Biochemist: Our target is a leucine--tRNA ligase from an Oscillospiraceae bacterium, possibly just one domain of it. The binder is a 92-residue minibinder. Here are the two chains.
Target: MTGKMACQNDWPSFDETKTAAATVEMAVQVGGKLKGTVILPADCDEETVKSAALKVEKVQKAAEGMQIVKTIYIKNRLINLIVKPQ
Starting binder: GEEELIEEIEDLKEEIYYEIMEKYDDEEILEKVSEEFLEVSGGESYSDEEAVRAAEQIYQIVASADDEDADDILKKIKKLKKLVKKLIKLRN

In silico complex, binder last:
Amino acid sequence: MTGKMACQNDWPSFDETKTAAATVEMAVQVGGKLKGTVILPADCDEETVKSAALKVEKVQKAAEGMQIVKTIYIKNRLINLIVKPQ
Amino acid sequence: GEEELIEEIEDLKEEIYYEIMEKYDDEEILEKVSEEFLEVSGGESYSDEEAVRAAEQIYQIVASADDEDADDILKKIKKLKKLVKKLIKLRN
């Protein structure tokens, strides 16, 4: 009895978030303005979240000609990139 | 229009944020204000009542900081609350 009844790779999983890395949608702010969101695994460290936030198009536009002088990170909730002119 | 009001709100949030940061430079204050600003102008769980409450909370955060020279910031926060209420009326 081979391969017929054991199509285990097609097994539906309703607990996907428990068996895979849980993800969260985090807000991305620049200077307190909402610029977008990122979806990342829960409990990411600040640098991982900051790298993802810098890939958001509206963030890139807001940061043109600017330097990040402070980062406010609230785990699983938001990252706020505070910028000032270079 | 509604779009212009939203942009006016977002611009004012930025003004307020930088003034708070420059005056206080206090990470706990900045975290709380960043969080409340999500409730003020959208995000996934926006509600009209939370937006007004969030503006009031930001006012209380600044007012309760022992700082004799916060009047300009407090006036901007009051304006923010008025703009939020105006947006709510436009959506109704």
How does this first parent sit?

Structural biologist: Its first two helices lie across target strands, with the G31-G32 loop between them. On helix 1, E10, D11 and E14 gather around target K33, Y17 and Y18 cover G31 and I82, M21 also meets I82, and E22 pairs with K84. On helix 2, E27 pairs with K70, L30 and E31 lie against I72, S34 reaches Q29, L78 and N80, L38 covers A27 and L78, and E35 and E39 pair with R77. Keep in mind that poses and outcomes alike are computed: a structure prediction model's confidence in the interface stands in for binding, and nothing has been tested in the lab.

Biochemist: Take E10D+K13H+E35Q+L38Y first, two substitutions on each helix. What happens?

Structural biologist: The modelled interaction gets much weaker, so the parent stays. In the parent, E10 lies along K33 and its side chain hydrogen-bonds to the backbone of L34, K13 only grazes the G31-G32 loop and L34, E35 pairs with R77, and L38 covers A27, Q29 and L78. The model offers no trustworthy pose for the variant, so no new contacts can be read. One likely factor is that E35Q gives up a charge facing R77, but the four changes can't be separated.

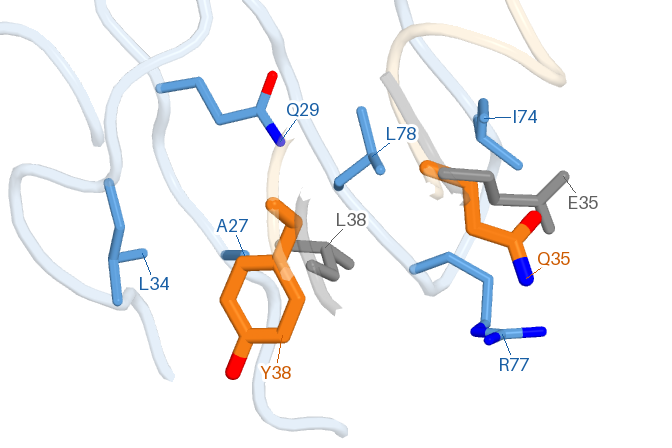
Close-up of L38Y and E35Q, with old side chains gray, new ones orange and target residues including A27, R77 and L78 blue. These views use one predicted model apiece and draw its polar contacts as dashes; the text follows the consensus of the predictions, so the two can differ.

Biochemist: Now a single substitution on helix 1, L12→A. Does trimming that leucine matter?

Structural biologist: The prediction hardly moves, and the parent is kept. L12 has no steady contact with the target, and neither does A12. The smaller side chain probably costs little because this position isn't part of the interface.

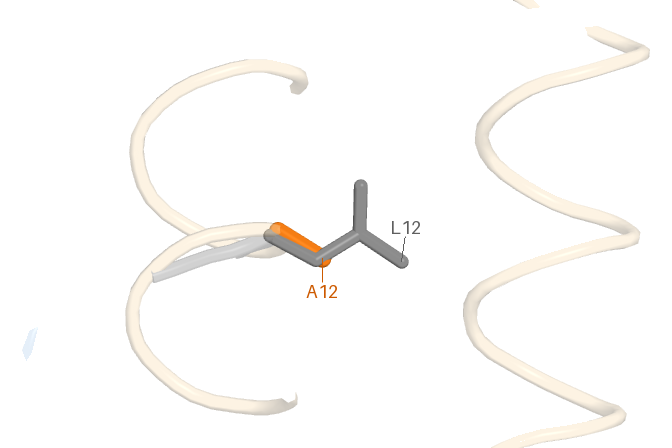
Close-up of L12A, where no target residue is close enough to be drawn.

Biochemist: Next, D11E+K13S+E14S+Y18T, all on helix 1. What does the model say?

Structural biologist: It is expected to hurt badly, and the parent stands. D11 and E14 both pair with K33 in the parent; E11 and S14 make no steady contact. S13 merely brushes K33. Y18 had covered G31, I82 and V83, with its side chain hydrogen-bonded to the backbone of V83, and T18 reaches none of them. Contacts from E10, Y17 and F37 fade too, while S34 gains one with N80. Leaving K33 short of acidic partners probably contributes, though the share of each change is unknown.

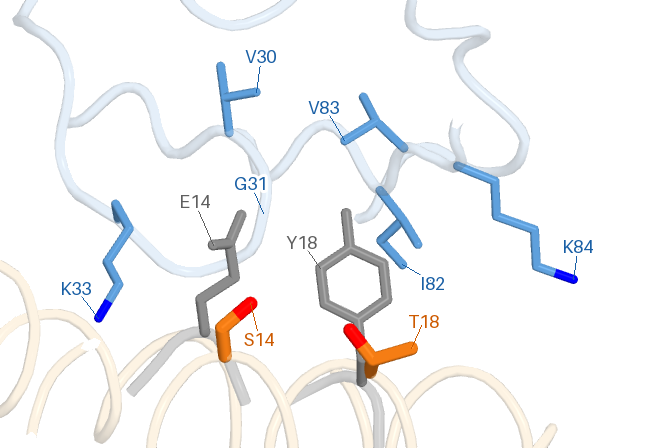
Close-up of Y18T and E14S, with target residues including G31, K33, I82 and V83.

Biochemist: And E10D+Y17H+Y18D+S34Y, three changes on helix 1 and one on helix 2?

Structural biologist: Much weaker again, by prediction, so nothing carries forward. E10 holds K33 and L34. Y17 covers G31, G32 and I82 and hydrogen-bonds to N80, beside Y18 on I82 and V83. S34 touches L78, hydrogen-bonds to N80, and uses its own backbone to bond Q29. With the variant, the model can't settle on a pose. Placing a charged aspartate where a tyrosine met I82 and V83 is a plausible problem, but not an isolated one.

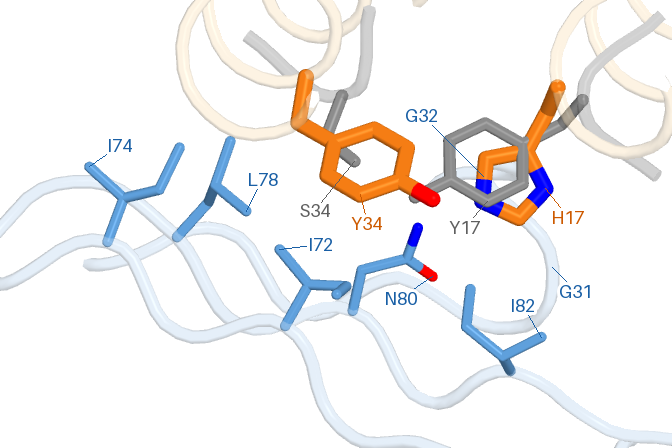
Close-up of Y17H and S34Y, with target residues including G31, G32, L78, N80 and I82.

Biochemist: Then S34→G by itself, on helix 2. How much does that one side chain count?

Structural biologist: A great deal, it seems: the modelled interaction gets much weaker, and S34 stays. G34 keeps the backbone hydrogen bond to Q29 but loses the contact with L78 and the hydrogen bond to N80. Y17 picks up a contact with N80, which doesn't rescue the prediction. Since this is a lone substitution, the loss traces to the serine side chain, probably in part to its polar link with N80.

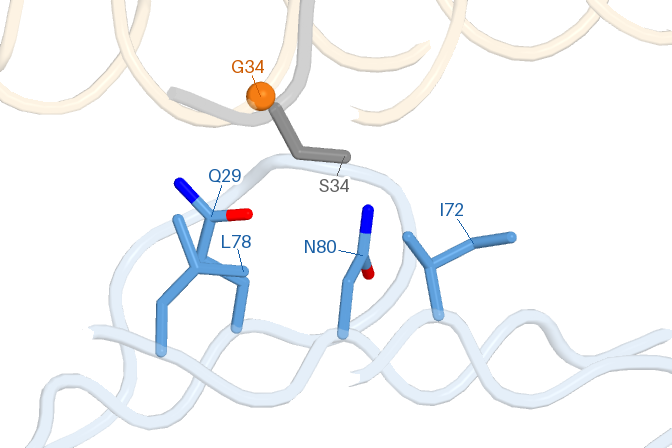
Close-up of S34G, with target residues Q29, I72, L78 and N80.

Biochemist: What about K13Q+E14Q+Y17T on helix 1, joined by E27W on helix 2?

Structural biologist: This is expected to hurt badly, so the parent is unchanged. There are gains: the Q13 side chain hydrogen-bonds to the backbone of G32, and T17 does the same with G31 while still touching I82. Q14 stays against K33 but no longer pairs with it by charge. W27 only grazes K70 and I72, where E27 had a salt bridge to K70. Y18 also loses G31 and V83. The new hydrogen bonds probably don't make up for the two lost charge pairs, though the blame can't be divided.

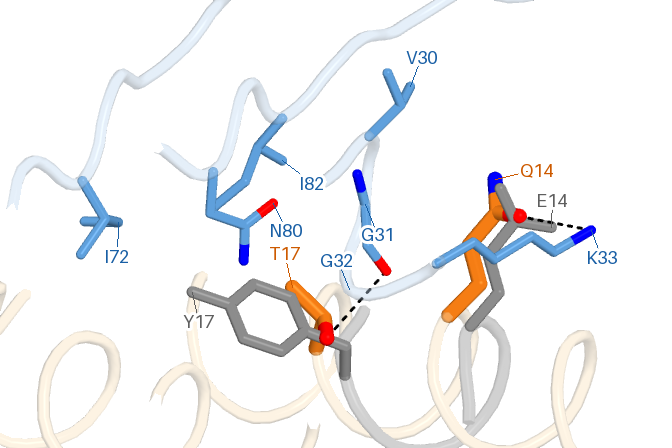
Close-up of Y17T and E14Q, with target residues including G31, G32, K33, N80 and I82.

Biochemist: Back to position 10 on helix 1, alone this time: E10→R?

Structural biologist: Much weaker in the model, and E10 remains. The glutamate lies along K33 and hydrogen-bonds to the backbone of L34. With arginine there, no reliable pose emerges. The likely reason is repulsion, a positive side chain now facing a lysine.

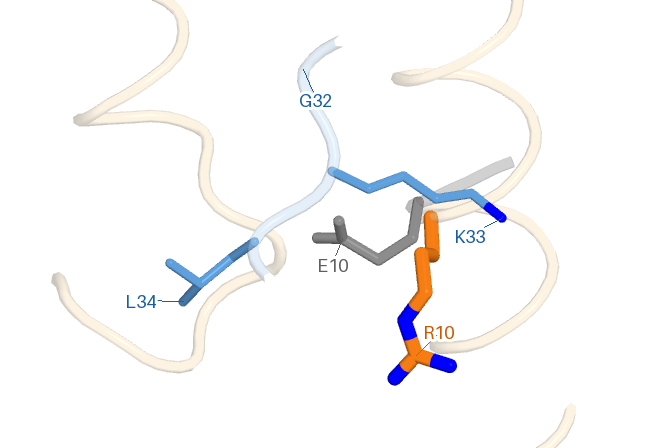
Close-up of E10R laid onto the earlier design's pose, with target residues G32, K33 and L34.

Biochemist: Consider Y17R+Y18H on helix 1, E31F on helix 2 and G43P in the loop after it.

Structural biologist: The variant is predicted to bind far less well, and the parent holds. Y17 and Y18 cover the G31-G32 loop, I82 and V83, E31 lies on I72 and I74, and G43 touches nothing steadily. The variant's placement is too uncertain to show what replaces those contacts. Arginine may suit the nonpolar I82 poorly, but any of the four changes could be responsible.

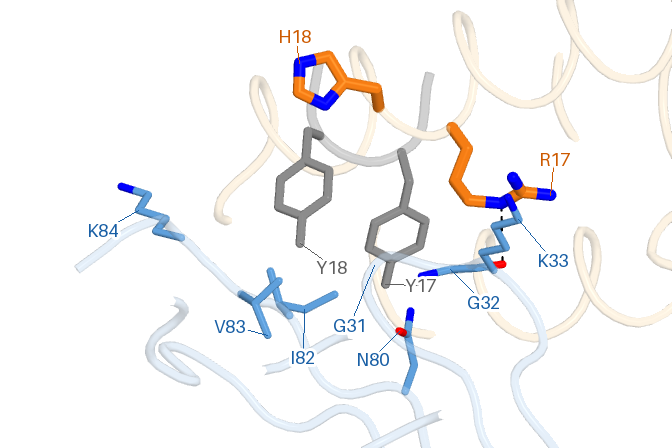
Close-up of Y17R and Y18H, with target residues including G31, G32, N80, I82 and V83.

Biochemist: E39→I, alone, near the end of helix 2. It removes a charge that faces R77.

Structural biologist: The modelled interaction holds level, and the parent stays as it was. E39 forms a salt bridge with R77, while I39 has no steady contact. A likely explanation is that E35, which also pairs with R77, makes the second acid dispensable.

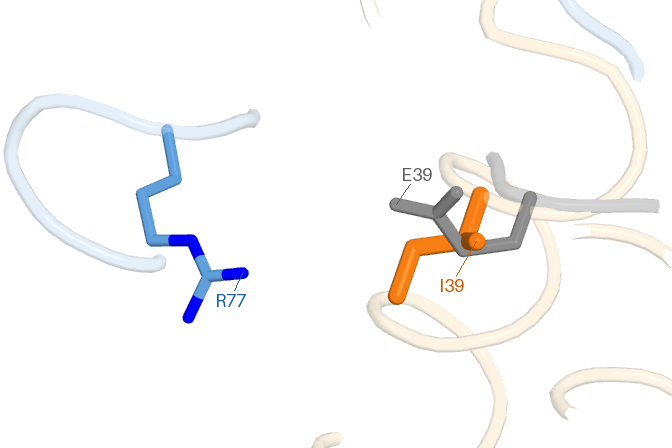
Close-up of E39I, with target residue R77.

Biochemist: Now Y17H on helix 1, E27S+E31L on helix 2 and E44M in the loop.

Structural biologist: Expected to hurt, and by a wide margin, so none of it is kept. The parent's Y17 covers the glycine loop and I82, E27 pairs with K70, and E31 rests on I72 and I74; E44 has no steady contact. The model finds no dependable pose for the variant. Serine can't replace E27's charge opposite K70, which may be part of the trouble.

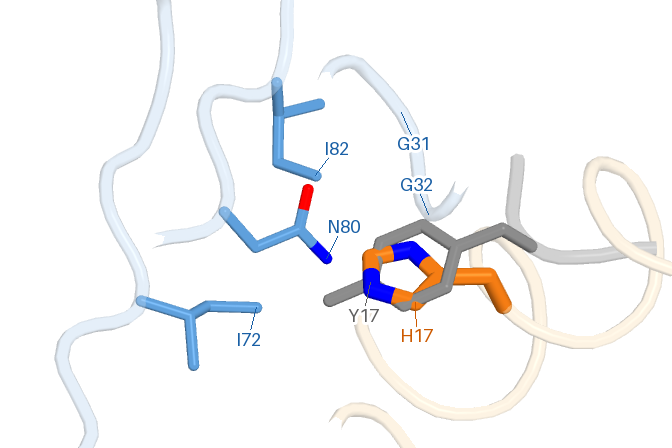
Close-up of Y17H, with target residues G31, G32, I72, N80 and I82.

Biochemist: And D11T+E14N on helix 1 with E27Y+L30M on helix 2?

Structural biologist: The modelled interaction becomes much weaker, and the parent survives. D11 and E14 pair with K33, E27 pairs with K70, and L30 lies against K70 and I72. The predicted placement falls apart, so the new side chains can't be judged one by one. Three acids facing lysines are gone at once, a probable cause.

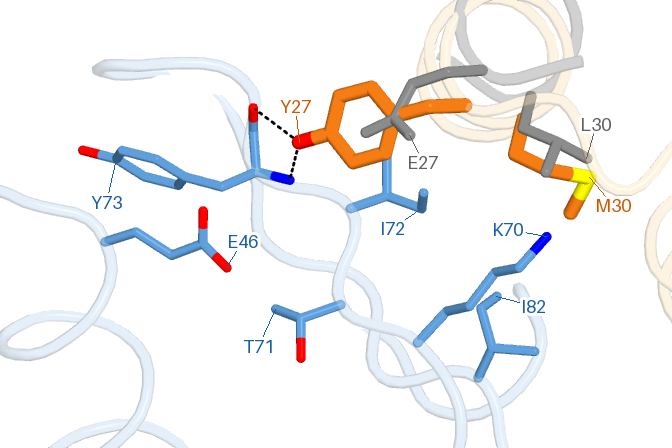
Close-up of E27Y and L30M, with target residues including K70, I72 and I82.

Biochemist: E22→V, a single change toward the end of helix 1?

Structural biologist: That alone is expected to hurt badly, so E22 is retained. The glutamate's salt bridge with K84 disappears, and V22 only skims V69, K70 and I82. Valine carries no charge to answer K84, which probably explains at least some of the drop.

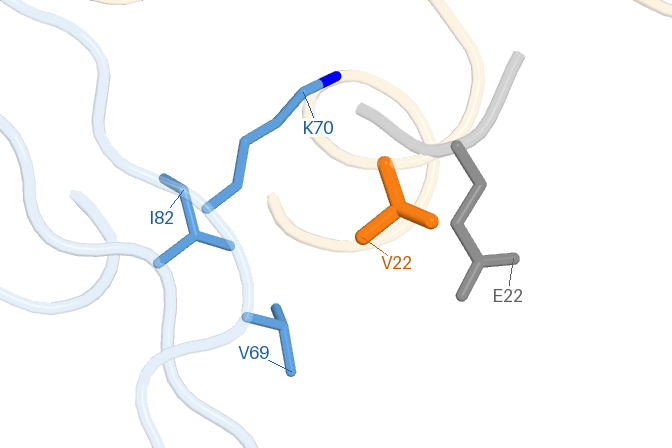
Close-up of E22V with the old binder laid onto the new pose, and target residues V69, K70 and I82.

Biochemist: Y17→F on helix 1 removes just a hydroxyl. What does that do?

Structural biologist: The modelled interaction gets stronger, and the variant becomes the parent, carrying F17. The hydrogen bond to N80 goes, as does the contact with G32, while F17 still covers G31 and I82. The less polar ring probably suits I82 better, although the contact list itself shows only losses.

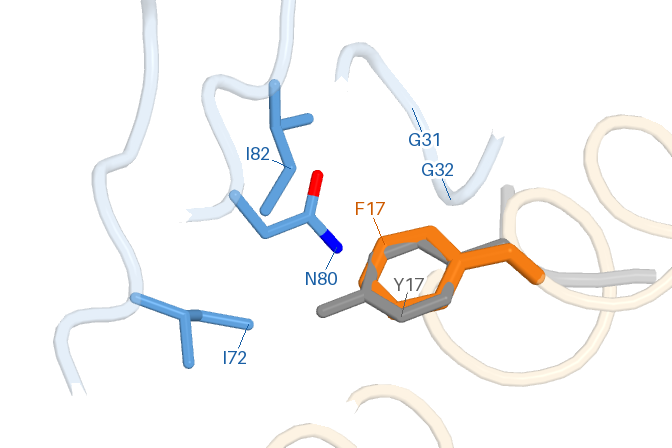
Close-up of Y17F, with target residues G31, G32, I72, N80 and I82.

Biochemist: On that new parent, E7R+K13N+F17W on helix 1 and E35R on helix 2?

Structural biologist: Much weaker, the model predicts, so F17 stays. F17 covers G31 and I82, E35 touches I74 and pairs with R77, K13 grazes the glycine loop, and E7 has no steady contact. No believable pose comes back. R35 would set positive against positive at R77, a likely problem, but the other three changes remain suspects too.

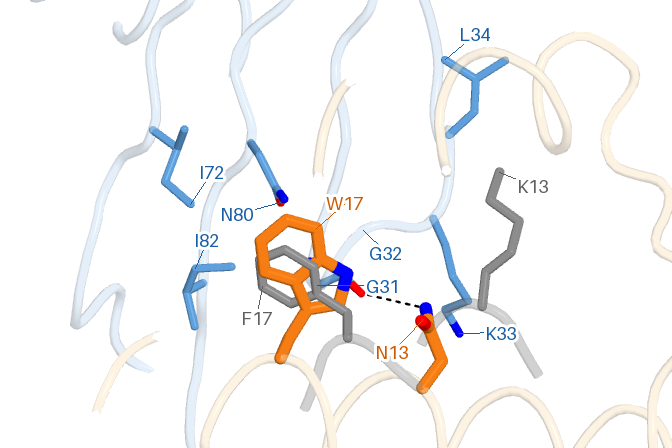
Close-up of F17W and K13N, with target residues including G31, G32, K33 and I82.

Biochemist: Then F17M+M21V on helix 1, E31K on helix 2 and S47N in a loop.

Structural biologist: No real change is expected, and the parent keeps its place. M17 covers G31, G32 and I82, V21 still meets I82, and K31 still lies on I72 and I74. Position 47 is silent before and after, and E14 gains a contact with G31. The nonpolar swaps at 17 and 21 probably preserve the fit against I82, though offsetting effects can't be excluded.

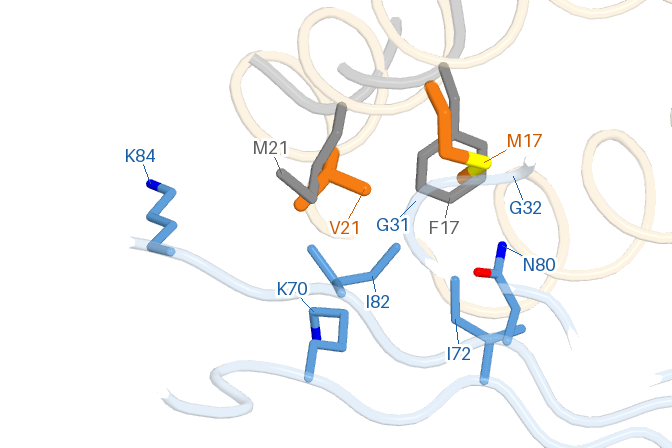
Close-up of F17M and M21V, with target residues including G31, G32, I72 and I82.

Biochemist: Next, F17I+M21I on helix 1 with E35N+E39I on helix 2.

Structural biologist: The modelled interaction gets stronger, and all four substitutions carry forward into a new parent. I17 touches the glycine loop and I82 only lightly, while I21 stays on I82. N35 swaps the salt bridge with R77 for a hydrogen bond, and I39 just brushes R77. Elsewhere, K13's side chain hydrogen-bonds to the backbone of G32, D25 pairs with K70, and Y46 hydrogen-bonds to R77. E44 also no longer sits near the like-charged target E25. Those added polar links may help, but the gain belongs to the set; E39I alone had made no difference in the original parent.

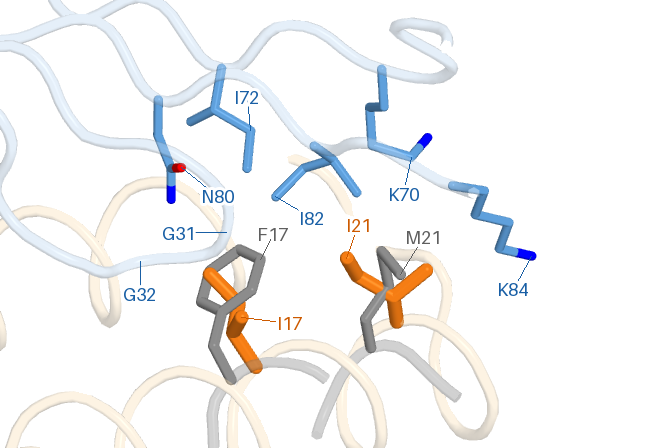
Close-up of F17I and M21I, with target residues including G31, G32, K70, I72 and I82.

Biochemist: In this parent, E27→D, at the start of helix 2?

Structural biologist: The prediction stays about where it was, so E27 remains. Here E27 barely meets K70 and I72, whereas D27 forms a salt bridge with K70. That extra pairing may be largely redundant, since D25 already pairs with K70.

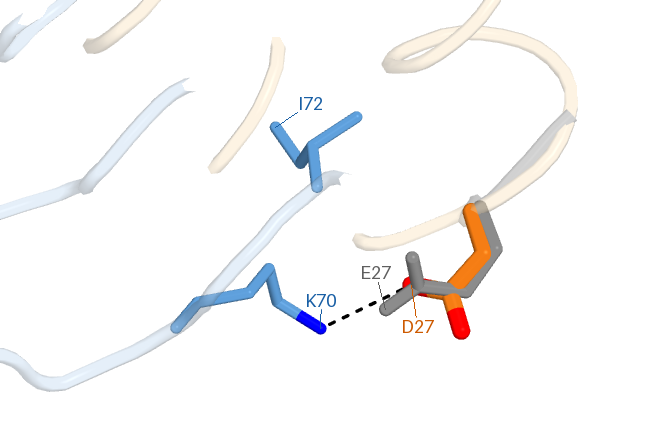
Close-up of E27D, with target residues K70 and I72.

Biochemist: And L30→H, one turn further along helix 2?

Structural biologist: Roughly even with the parent by prediction, so L30 stays. H30 still lies against K70 and I72. I21 gains a contact with K70 as D25 loses its salt bridge there. Keeping the same two neighbors probably lets histidine stand in for leucine.

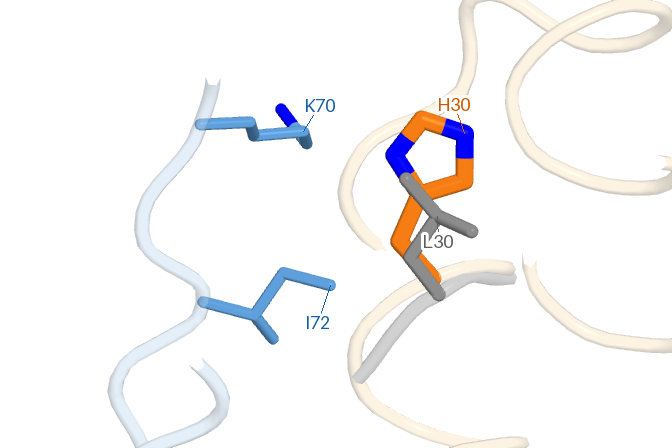
Close-up of L30H, with target residues K70 and I72.

Biochemist: So which design ends up best, and what separates it from the start?

Structural biologist: The best is the parent carrying Y17→I, M21→I, E35→N and E39→I relative to the start. Its modelled interaction is stronger than the starting design's, and its predicted interface is confident.
Final binder: GEEELIEEIEDLKEEIIYEIIEKYDDEEILEKVSNEFLIVSGGESYSDEEAVRAAEQIYQIVASADDEDADDILKKIKKLKKLVKKLIKLRN

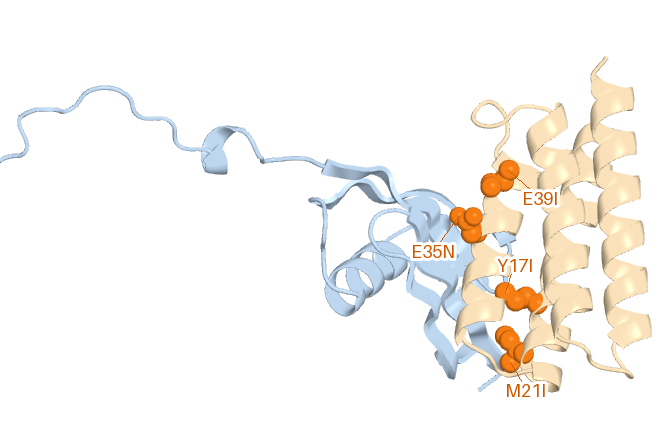
The whole final complex, with the target pale blue, the binder pale orange and the side chains that differ from the start as orange spheres.

Biochemist: What does this target want from a binder, then?

Structural biologist: The predictions favor acids opposite its lysines. E10 is the clearest case near K33, since arginine there hurts on its own; D11 and E14 also face K33, but their replacements were tried only in groups. E22 matters in the starting design, where valine alone hurts, though its K84 contact isn't among those seen in the final one.

Against G31 and I82, position 17 favors a nonpolar side chain: phenylalanine helps alone, and methionine and isoleucine appear in groups that hold or improve. Threonine, histidine, arginine and tryptophan there appear only in groups that fail. Position 21 accepts methionine, valine or isoleucine. Y18 is best left alone, as every group that changes it does badly.

On helix 2, keep the small, polar S34, because glycine alone is costly. L38 covers A27 and L78, and its one replacement came in a failing group. Near R77, asparagine at 35 belongs to an improved set, while arginine appears in a failing one. Positions 27, 30 and 39 each tolerate at least one substitution, so they look like places to explore. Above all, avoid putting positive charge against K33 or stripping several acids at once.